Nanobody design against a bacterial DUF3127 domain-containing protein

Target sequence: MEFSGKIIAVLSPKSGVGKATGNEWKAQEYVIESHEQYPKRMCFEVFGGDKIQQFNIQLNEEITVSFDIDARQWQDRWFNSIRAWKVERETTGGLSSPATNVTYTSTPQPSPTNTPEFTQGDANDDLPF

Starting nanobody, numbered sequentially along the chain: DVQLVESGGGLVQAGGSLRLSCAASGFKYDPPVEYWGRQAPGKGREWVSGIELIKELIAYASSVKGRFTISRDNAKNTLYLQMNNLKPEDTALYYCVKSDDPRRLLRQTVSEDDYWGQGTQVTVSS

Predicted starting complex, target first:
């Protein structure tokens, strides 16, 4: 699943330990807003220090987030999780000041959005749970 | 009908230790997040440490990391806080808190909408 828009919030990163494993976990939450006439917002997480650093999401960035929705049961209740596994940036967004010989027919980023190139397990497998 | 009862507070010298306990009753469904909050005299409530039960995550405030250990006895539905190397700035009313918001641990902030106990006083003398 994908969501494209502008990053309107970057929440503070948090860390702790996995209760079962004792291994450190790190997570950060963000809010992205769509460019539709009636904008939608999605609060999502990036789980894992390496992924937080790799994705390097900044306030006001225009990105496309690839994410998974998963639910976990606690007793008789179900809780959703929205977790990013890929971030893409539009290369044509800087049209007002093209730096070089980039083509304005712009190769649409041959985006792996049709099939995820990132085939390892979901991001929650990077840290013990 | 929900009740959270803290115990184990008291007066202790700096460098000493205390163990807090929280007994819970009356929950139809146990909240997925359990944490300790504290309120020092003349200050607001501060998040100290928590457990998120769905993903089994633990977190600590930076001011207590390495000195405090949160744990839970699942069979007794009892939350604990082992406090070691206590300092005068740890003096506060300590609250057991439970939250229906599983993201509470990621936020590491208190919420007045959570379930709060009455608190147990911890006083650390210099």
């Amino acid at each position: 699943m994908e969501f494209s828009g502008k990053i309107i919030a970057v929440l503070s990163p948090k860390s702790g330990v996995g209760k079962a494993t004792g291994n450190e976990w790190k997570a950060q939450e963000y809010v992205i807003e769509s460019h539709e006439q009636y904008p939608k917002r999605m609060c999502f997480e990036v789980f894992g220090g390496d992924k937080i650093q790799q994705f390097n999401i900044q306030l006001n960035e225009e990105i496309t987030v690839s994410f998974d929705i998963d639910a976990r049961q606690w007793q008789d209740r179900w809780f959703n999780s929205i977790r990013a596994w890929k971030v893409e940036r539009e290369t044509t967004g800087g049209l007002s000041s093209p730096a070089t010989n980039v083509t304005y027919t712009s190769t649409p980023q041959p985006s792996p959005t049709n099939t995820p190139e990132f085939t390892q397990g979901d991001a929650n497998d990077d840290l013990p749970f | 009908d929900v009740q959270l009862v803290e115990s184990g507070g008291g007066l202790v010298q700096a460098g000493g230790s205390l163990r807090l306990s929280c007994a819970a009753s009356g929950f139809k469904y146990d909240p997925p997040v359990e944490y300790w909050g504290r309120q020092a005299p003349g200050k607001g409530r501060e998040w100290v440490s928590g457990i998120e039960l769905i993903k089994e995550l633990i977190a600590y405030a930076s001011s207590v990391k390495g000195r405090f250990t949160i744990s839970r006895d699942n069979a007794k539905n009892t939350l604990y806080l082992q406090m070691n190397n206590l300092k005068p700035e740890d003096t506060a009313l300590y609250y057991c808190v439970k939250s229906d918001d599983p993201r509470r641990l990621l936020r590491q902030t208190v919420s007045e909408d959570d379930y709060w106990g009455q608190g147990t006083q911890v006083t650390v003398s210099s």

All structures and changes in binding described here are computed predictions, and none has been checked by measurement.

Round 1. E56->L and I58->L in the binder's CDR2, with D100->F in CDR3, are predicted to weaken binding. Two acidic side chains become hydrophobic, and an isoleucine gives way to its isomer. Neither the starting design nor the variant docks convincingly, so no contacts can explain the difference. The starting design remains the incumbent, the best so far.

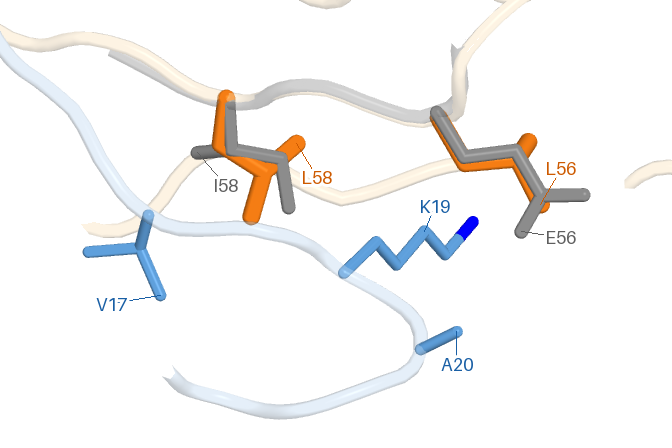
I58->L and E56->L with target V17, K19 and A20, showing old side chains in gray, new ones in orange and target residues in blue. These views use one predicted model apiece and draw its polar contacts as dashes; the text goes by what most predictions agree on, which may be fewer bonds.

Round 2. With D100->Y alone, predicted affinity falls. There is still no reliable pose, but this single substitution does show that aspartate is favored over tyrosine here. Loss of the negative charge or the added bulk of the ring could be responsible.

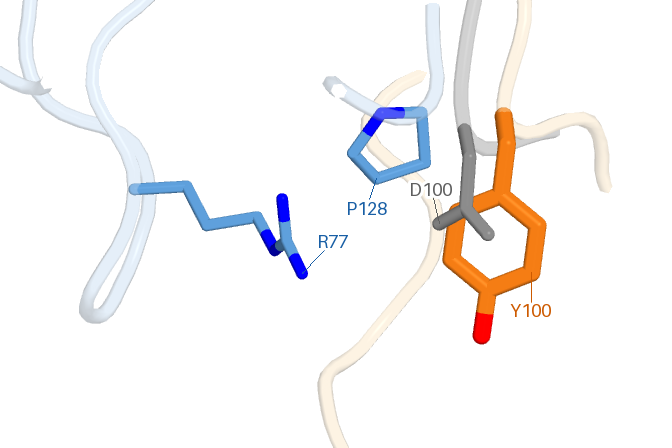
D100->Y with target R77 and P128.

Round 3. The CDR2 substitutions I54->T, K55->V and E56->F underperform in silico. They make position 54 smaller and more polar and replace two neighboring charges with hydrophobic groups. The binder's placement stays uncertain, leaving the cause unresolved.

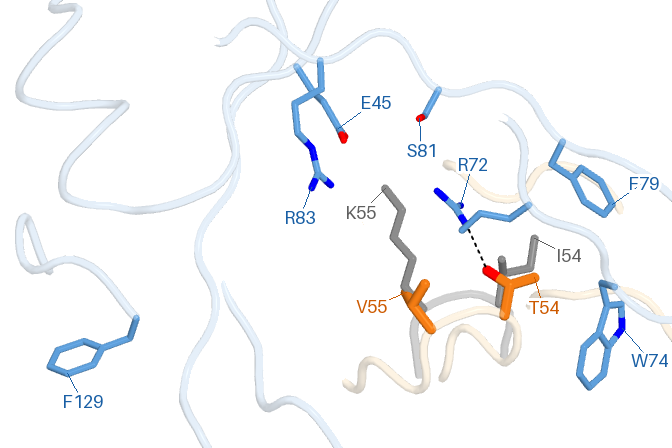
K55->V and I54->T with target residues including R72, W74, F79 and R83.

Round 4. P32->D in CDR1, E56->I in CDR2 and L105->Y in CDR3 are together predicted to be damaging. Removing proline can loosen a loop, and the other two substitutions add a branched hydrocarbon and an aromatic ring. With no dependable model of the complex, none of these can be tied to the loss.

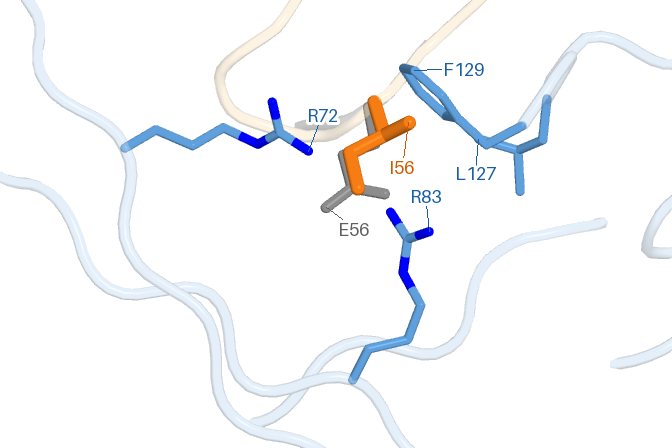
E56->I with target R72, R83, L127 and F129, with the old binder laid onto the new pose.

Round 5. Predicted affinity is lower with K55->F, L106->D and R107->Y. Two positive residues turn aromatic and CDR3 gains an acid, making the binder considerably more negative. No trustworthy binding mode emerges to show whether charge or shape matters more.

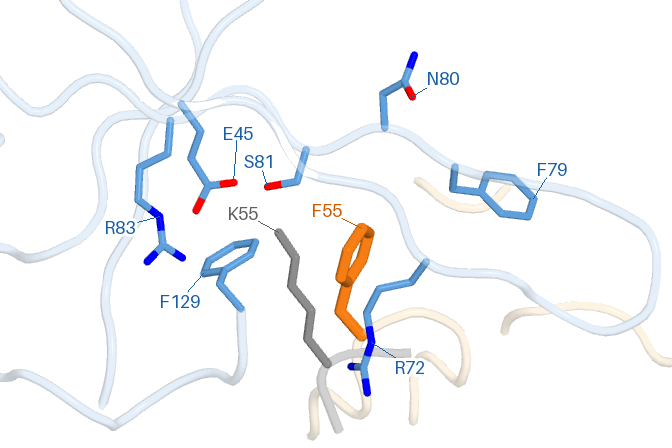
K55->F with target residues including E45, R72, F79 and R83.

Round 6. I51->N, I58->V and L105->G are predicted to be tolerated, leaving the design about level with the incumbent. All three remove hydrophobic bulk. Since neither design has a well-defined interface, the tie says little about what these positions need, and the starting sequence is retained.

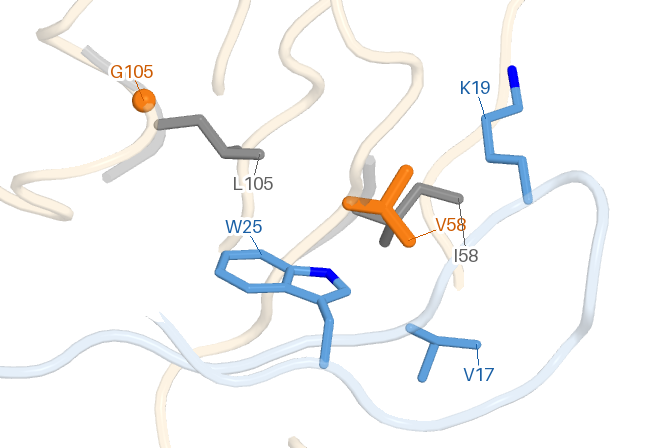
I58->V and L105->G with target V17, K19 and W25.

Round 7. The combination of P31->V, I54->L and K55->Q is predicted to weaken binding. It frees the backbone at a CDR1 proline, shifts the branch point of side chain 54 and neutralizes position 55. Docking remains too uncertain to supply a reason.

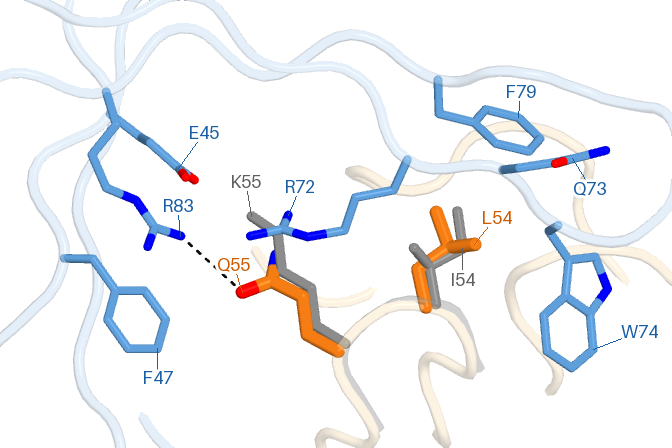
K55->Q and I54->L with target residues including F47, R72, W74 and F79.

Round 8. K55->E and I58->A in CDR2, with V110->L in CDR3, are predicted to be advantageous, and the variant becomes the incumbent. A credible pose now appears. Binder E55 lies against target R72 and forms salt bridges with R72 and R83, where lysine would presumably be repelled. Binder A58 makes a backbone-to-backbone hydrogen bond with V17 on a target strand, hydrogen-bonds through backbone to W25 and rests against K19. Its small side chain may let the backbones approach. Binder L110 has no lasting target contact. The gain belongs to the three substitutions jointly.

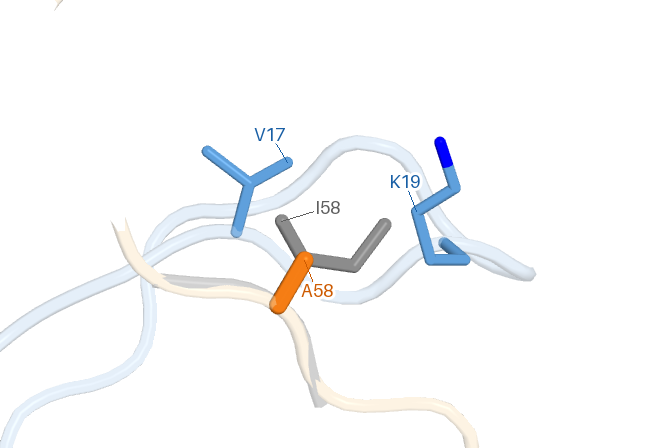
I58->A with target V17 and K19.

Round 9. Predicted affinity rises with L106->R alone, which is carried forward. The leucine sat against target W25 and E29, whereas the arginine reaches target E45, packing against it and forming a salt bridge. Pairing with this acid plausibly outweighs the nearby positive charge of target R83. The gain comes despite losses elsewhere: binder I54 leaves target W74, binder A59 no longer packs against target W25, and binder E55 loses its salt bridge to target R72.

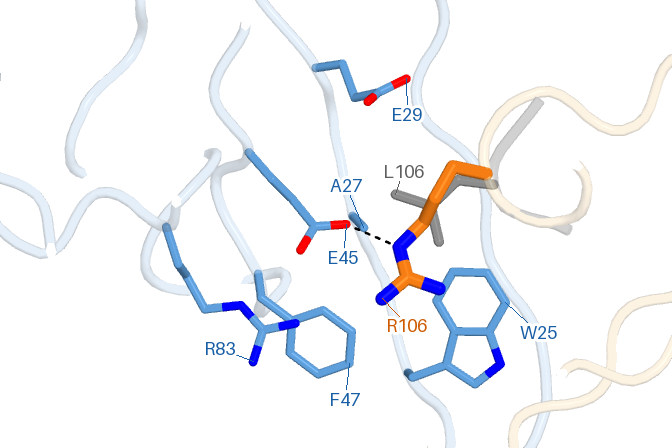
L106->R with target W25, A27, E29, E45, F47 and R83.

Round 10. With Y29->N, L53->I and I54->Q, predicted affinity drops steeply. In the incumbent, binder Y29 hydrogen-bonds to target D76 and lies against D76 and R77. Binder L53 touches target W74, and binder I54 touches target R72 and F79. The variant has no convincing pose. Removing a ring, reshaping the leucine and making position 54 polar probably spoils the packing along this stretch of the target, though the individual costs are unknown.

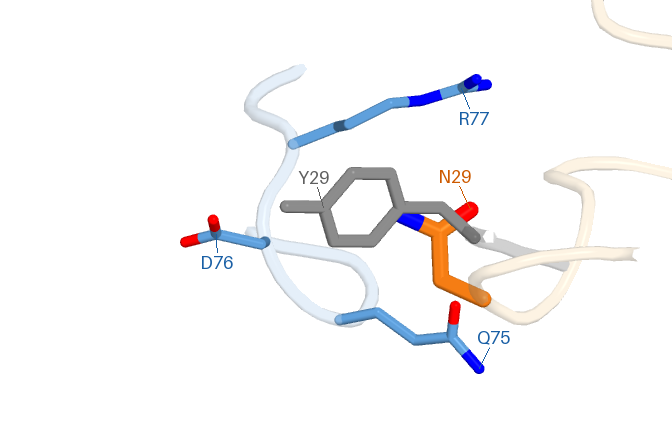
Y29->N with target Q75, D76 and R77, with the variant laid onto the earlier design's pose.

Round 11. L57->V, A58->E and R106->H are predicted to be severely damaging. Binder L57 normally meets the rings of target W25 and F47, which the shorter valine may not reach. Glutamate adds bulk and charge at position 58, where the backbone pairs with target V17. Histidine, shorter than arginine and mostly neutral, is unlikely to keep the salt bridge to target E45. Any of these could explain why the complex is no longer well defined.

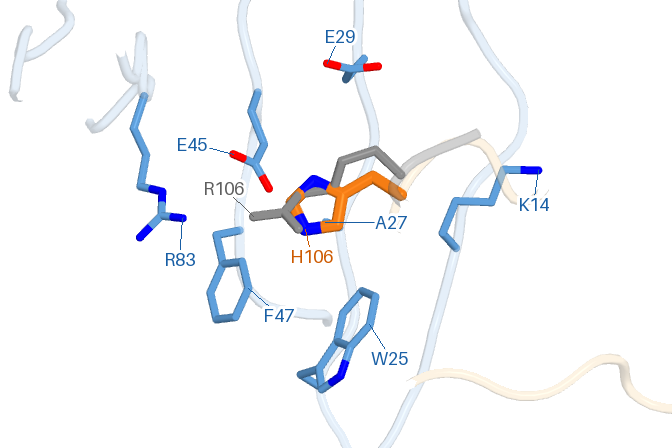
R106->H with target residues including W25, E29, E45 and R83.

Round 12. E52->N in CDR2, with P102->W and S111->T in CDR3, is predicted to strengthen binding, and all three enter the incumbent. Binder P102 touched target F79, while the broader tryptophan covers both F79 and S81. Positions 52 and 111 make no persistent target contact before or after, so the ring is the likeliest contributor, although it is not tested alone. Binder I54 regains target W74, and binder R106 adds contact with target A27. Binder E55 loses its packing against target R72 and its salt bridge to R83, suggesting that its earlier contacts are dispensable.

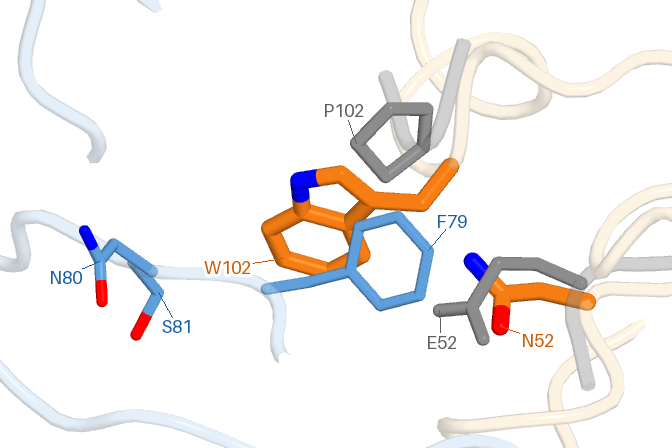
P102->W and E52->N with target F79, N80 and S81.

Round 13. A variant with W102->P, R106->Y and R107->F underperforms in silico by a wide margin. It gives up the tryptophan that covers target F79 and S81, along with two arginines: binder R106 pairs with target E45, and binder R107 with target E29. Aromatic rings cannot replace those salt bridges. Earlier incumbents docked well enough with proline at 102, so the loss of a reliable pose points more toward the arginine replacements.

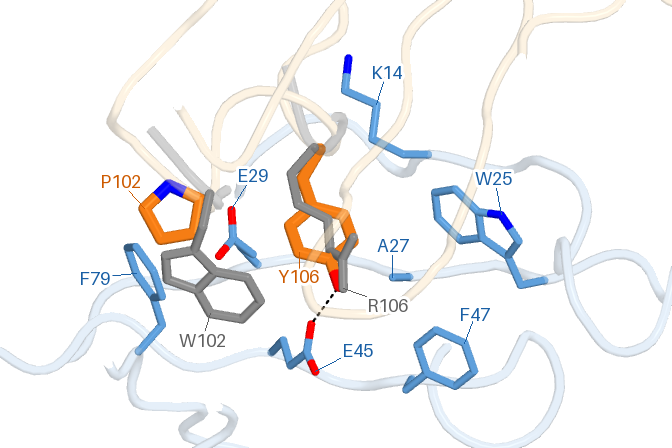
R106->Y and W102->P with target residues including A27, E29, E45 and F79.

Round 14. Predicted affinity is much lower with D30->Y, I51->T and R106->G. In the incumbent, binder D30 makes backbone-mediated hydrogen bonds with target W74, Q75 and R77, plus a further hydrogen bond and packing contact with Q75. Binder I51 leans on target K19. A bulky ring might disturb the first network, and threonine offers less surface to the lysine. Glycine at 106 removes the side chain that engages target A27, E29 and E45. The variant cannot be placed with confidence, and the causes cannot be separated.

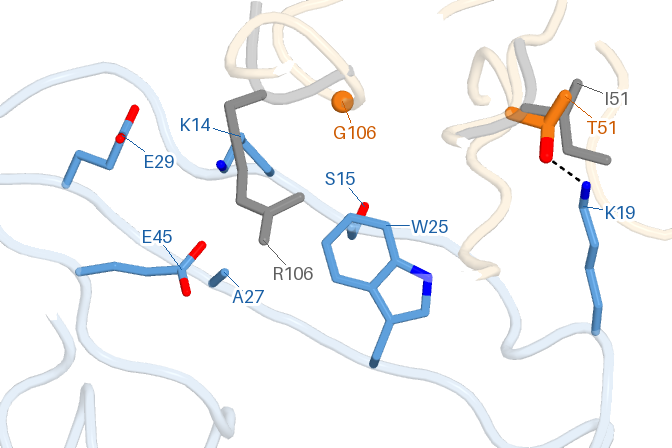
R106->G and I51->T with target residues including K19, A27, E29 and E45.

Round 15. D30->E, I51->E and E56->F are predicted to be tolerated, with no clear change in affinity. Binder E30 preserves the backbone hydrogen bonds with target W74, Q75 and R77, but trades the other Q75 contacts for packing against W74. Binder E51 still touches target K19 and adds a salt bridge to it. Binder F56 keeps the backbone pairing with K19 and also lies against target K19 and A20. The new contacts bring no net benefit, perhaps because exposed salt bridges are worth little or because the Q75 loss offsets them. The incumbent is unchanged.

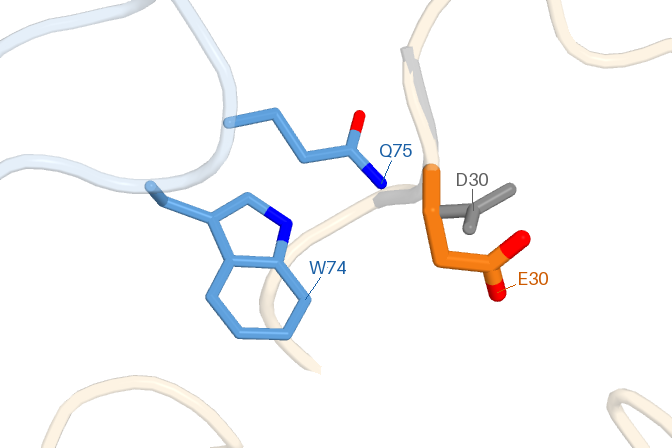
D30->E with target W74 and Q75.

Round 16. On its own, I54->T is predicted to weaken binding greatly. The isoleucine fits against target R72, W74 and F79, where two rings and the arginine's aliphatic stem offer a largely nonpolar surface. Threonine is similarly branched but is shorter and carries a hydroxyl, and with it the pose becomes unreliable. This isolated substitution suggests that filling the patch with hydrocarbon is central to the interface.

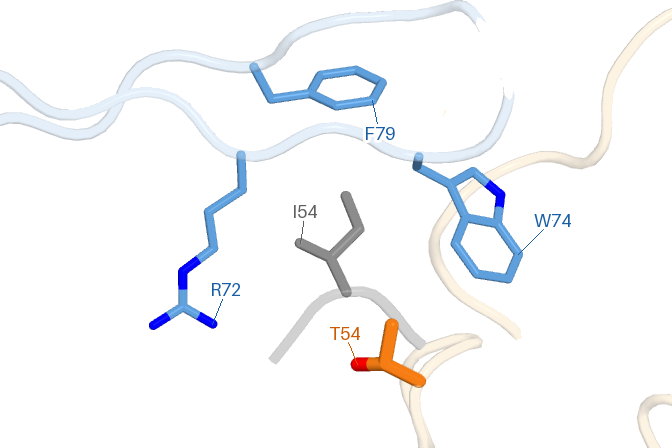
I54->T with target R72, W74 and F79, with the variant laid onto the earlier design's pose.

Round 17. Predicted affinity falls sharply with P32->E, I54->L and L57->I. Binder P32 rests on target W74, and glutamate replaces that rigid, nonpolar ring with a flexible charge. The other two substitutions preserve size but alter branching, at the target's R72, W74 and F79 patch and its W25 and F47 patch respectively. No dependable pose remains. Exact shape may matter at these sites, though the proline replacement alone could account for the result.

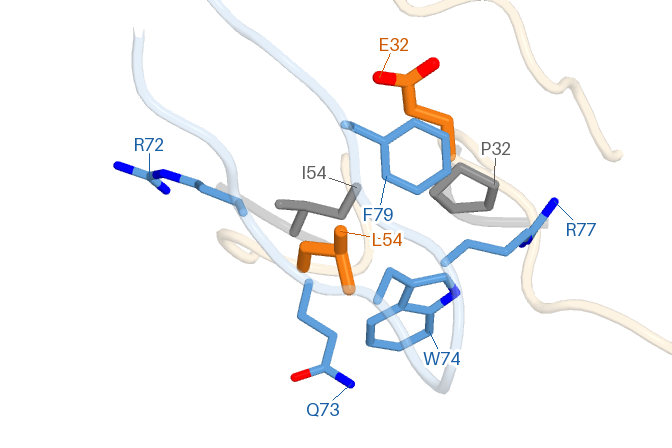
I54->L and P32->E with target residues including R72, W74, R77 and F79, with the variant laid onto the earlier design's pose.

Round 18. I54->L, A59->S and R107->F are predicted to be strongly damaging. Leucine again changes the shape presented to target R72, W74 and F79, and phenylalanine cannot keep the salt bridge from binder R107 to target E29. Binder A59 only grazes target S15, G16 and W25, making it a less obvious cause. The variant lacks a credible docking mode, so these explanations remain tentative.

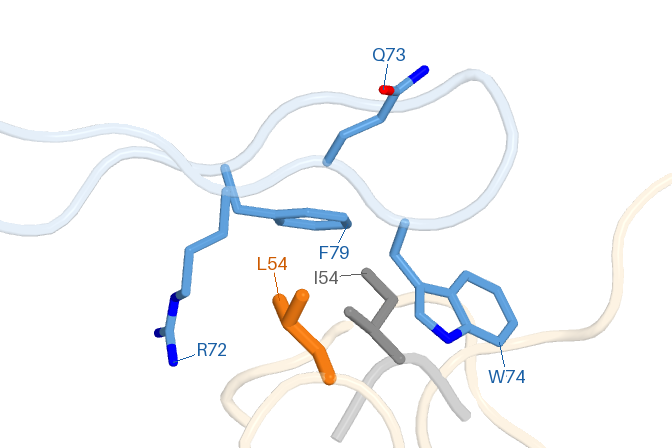
I54->L with target R72, Q73, W74 and F79.

The best design overall is the incumbent from round 12, carrying E52->N, K55->E, I58->A, P102->W, L106->R, V110->L and S111->T. Its predicted affinity is far higher than that of the start, although confidence in its modelled interface is only moderate.

Final sequence: DVQLVESGGGLVQAGGSLRLSCAASGFKYDPPVEYWGRQAPGKGREWVSGINLIEELAAYASSVKGRFTISRDNAKNTLYLQMNNLKPEDTALYYCVKSDDWRRLRRQTLTEDDYWGQGTQVTVSS

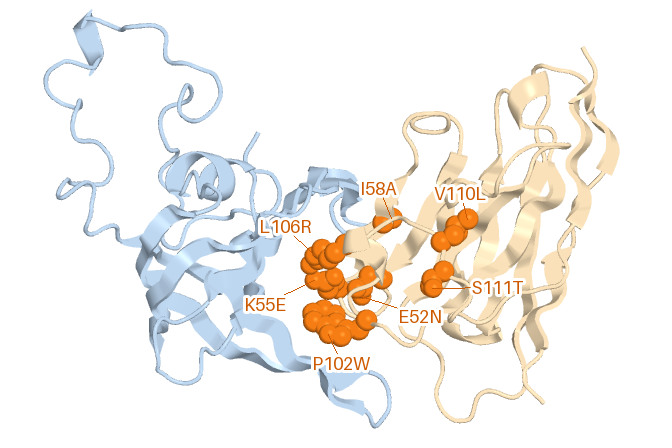
The whole final complex, with the target in pale blue, the binder in pale orange and side chains that differ from the start as orange spheres.

The predictions favor a binder that covers the target's exposed aromatic residues with well-fitting nonpolar side chains. The best-supported case is isoleucine at binder position 54, against target R72, W74 and F79. Around it, binder P32 and L53 meet target W74, and binder W102 spans target F79 and S81. Binder L57 and L105 cover target W25, with L57 also reaching F47.

The target's acidic pair, E29 and E45, favors long, positive side chains in CDR3. Binder R106 pairs with E45, R107 with E29 and R103 with both, though only R106 is supported by a single substitution. Aspartate is preferred to tyrosine at binder position 100, where it forms a salt bridge with target R77 in the final model.

Backbone hydrogen bonds hold the rest. Binder positions 56 and 58 pair with target K19 and V17, with a small alanine favored at 58, and binder position 30 engages target W74, Q75 and R77. Glutamates at 30 and 51 with phenylalanine at 56 are accepted as a set, without predicted gain.

The predictions argue most clearly against shrinking position 54 to a polar residue. On the weaker evidence of combined substitutions, they also disfavor replacing the arginines at 106 and 107, enlarging position 58, and changing the branching at 53, 54 or 57.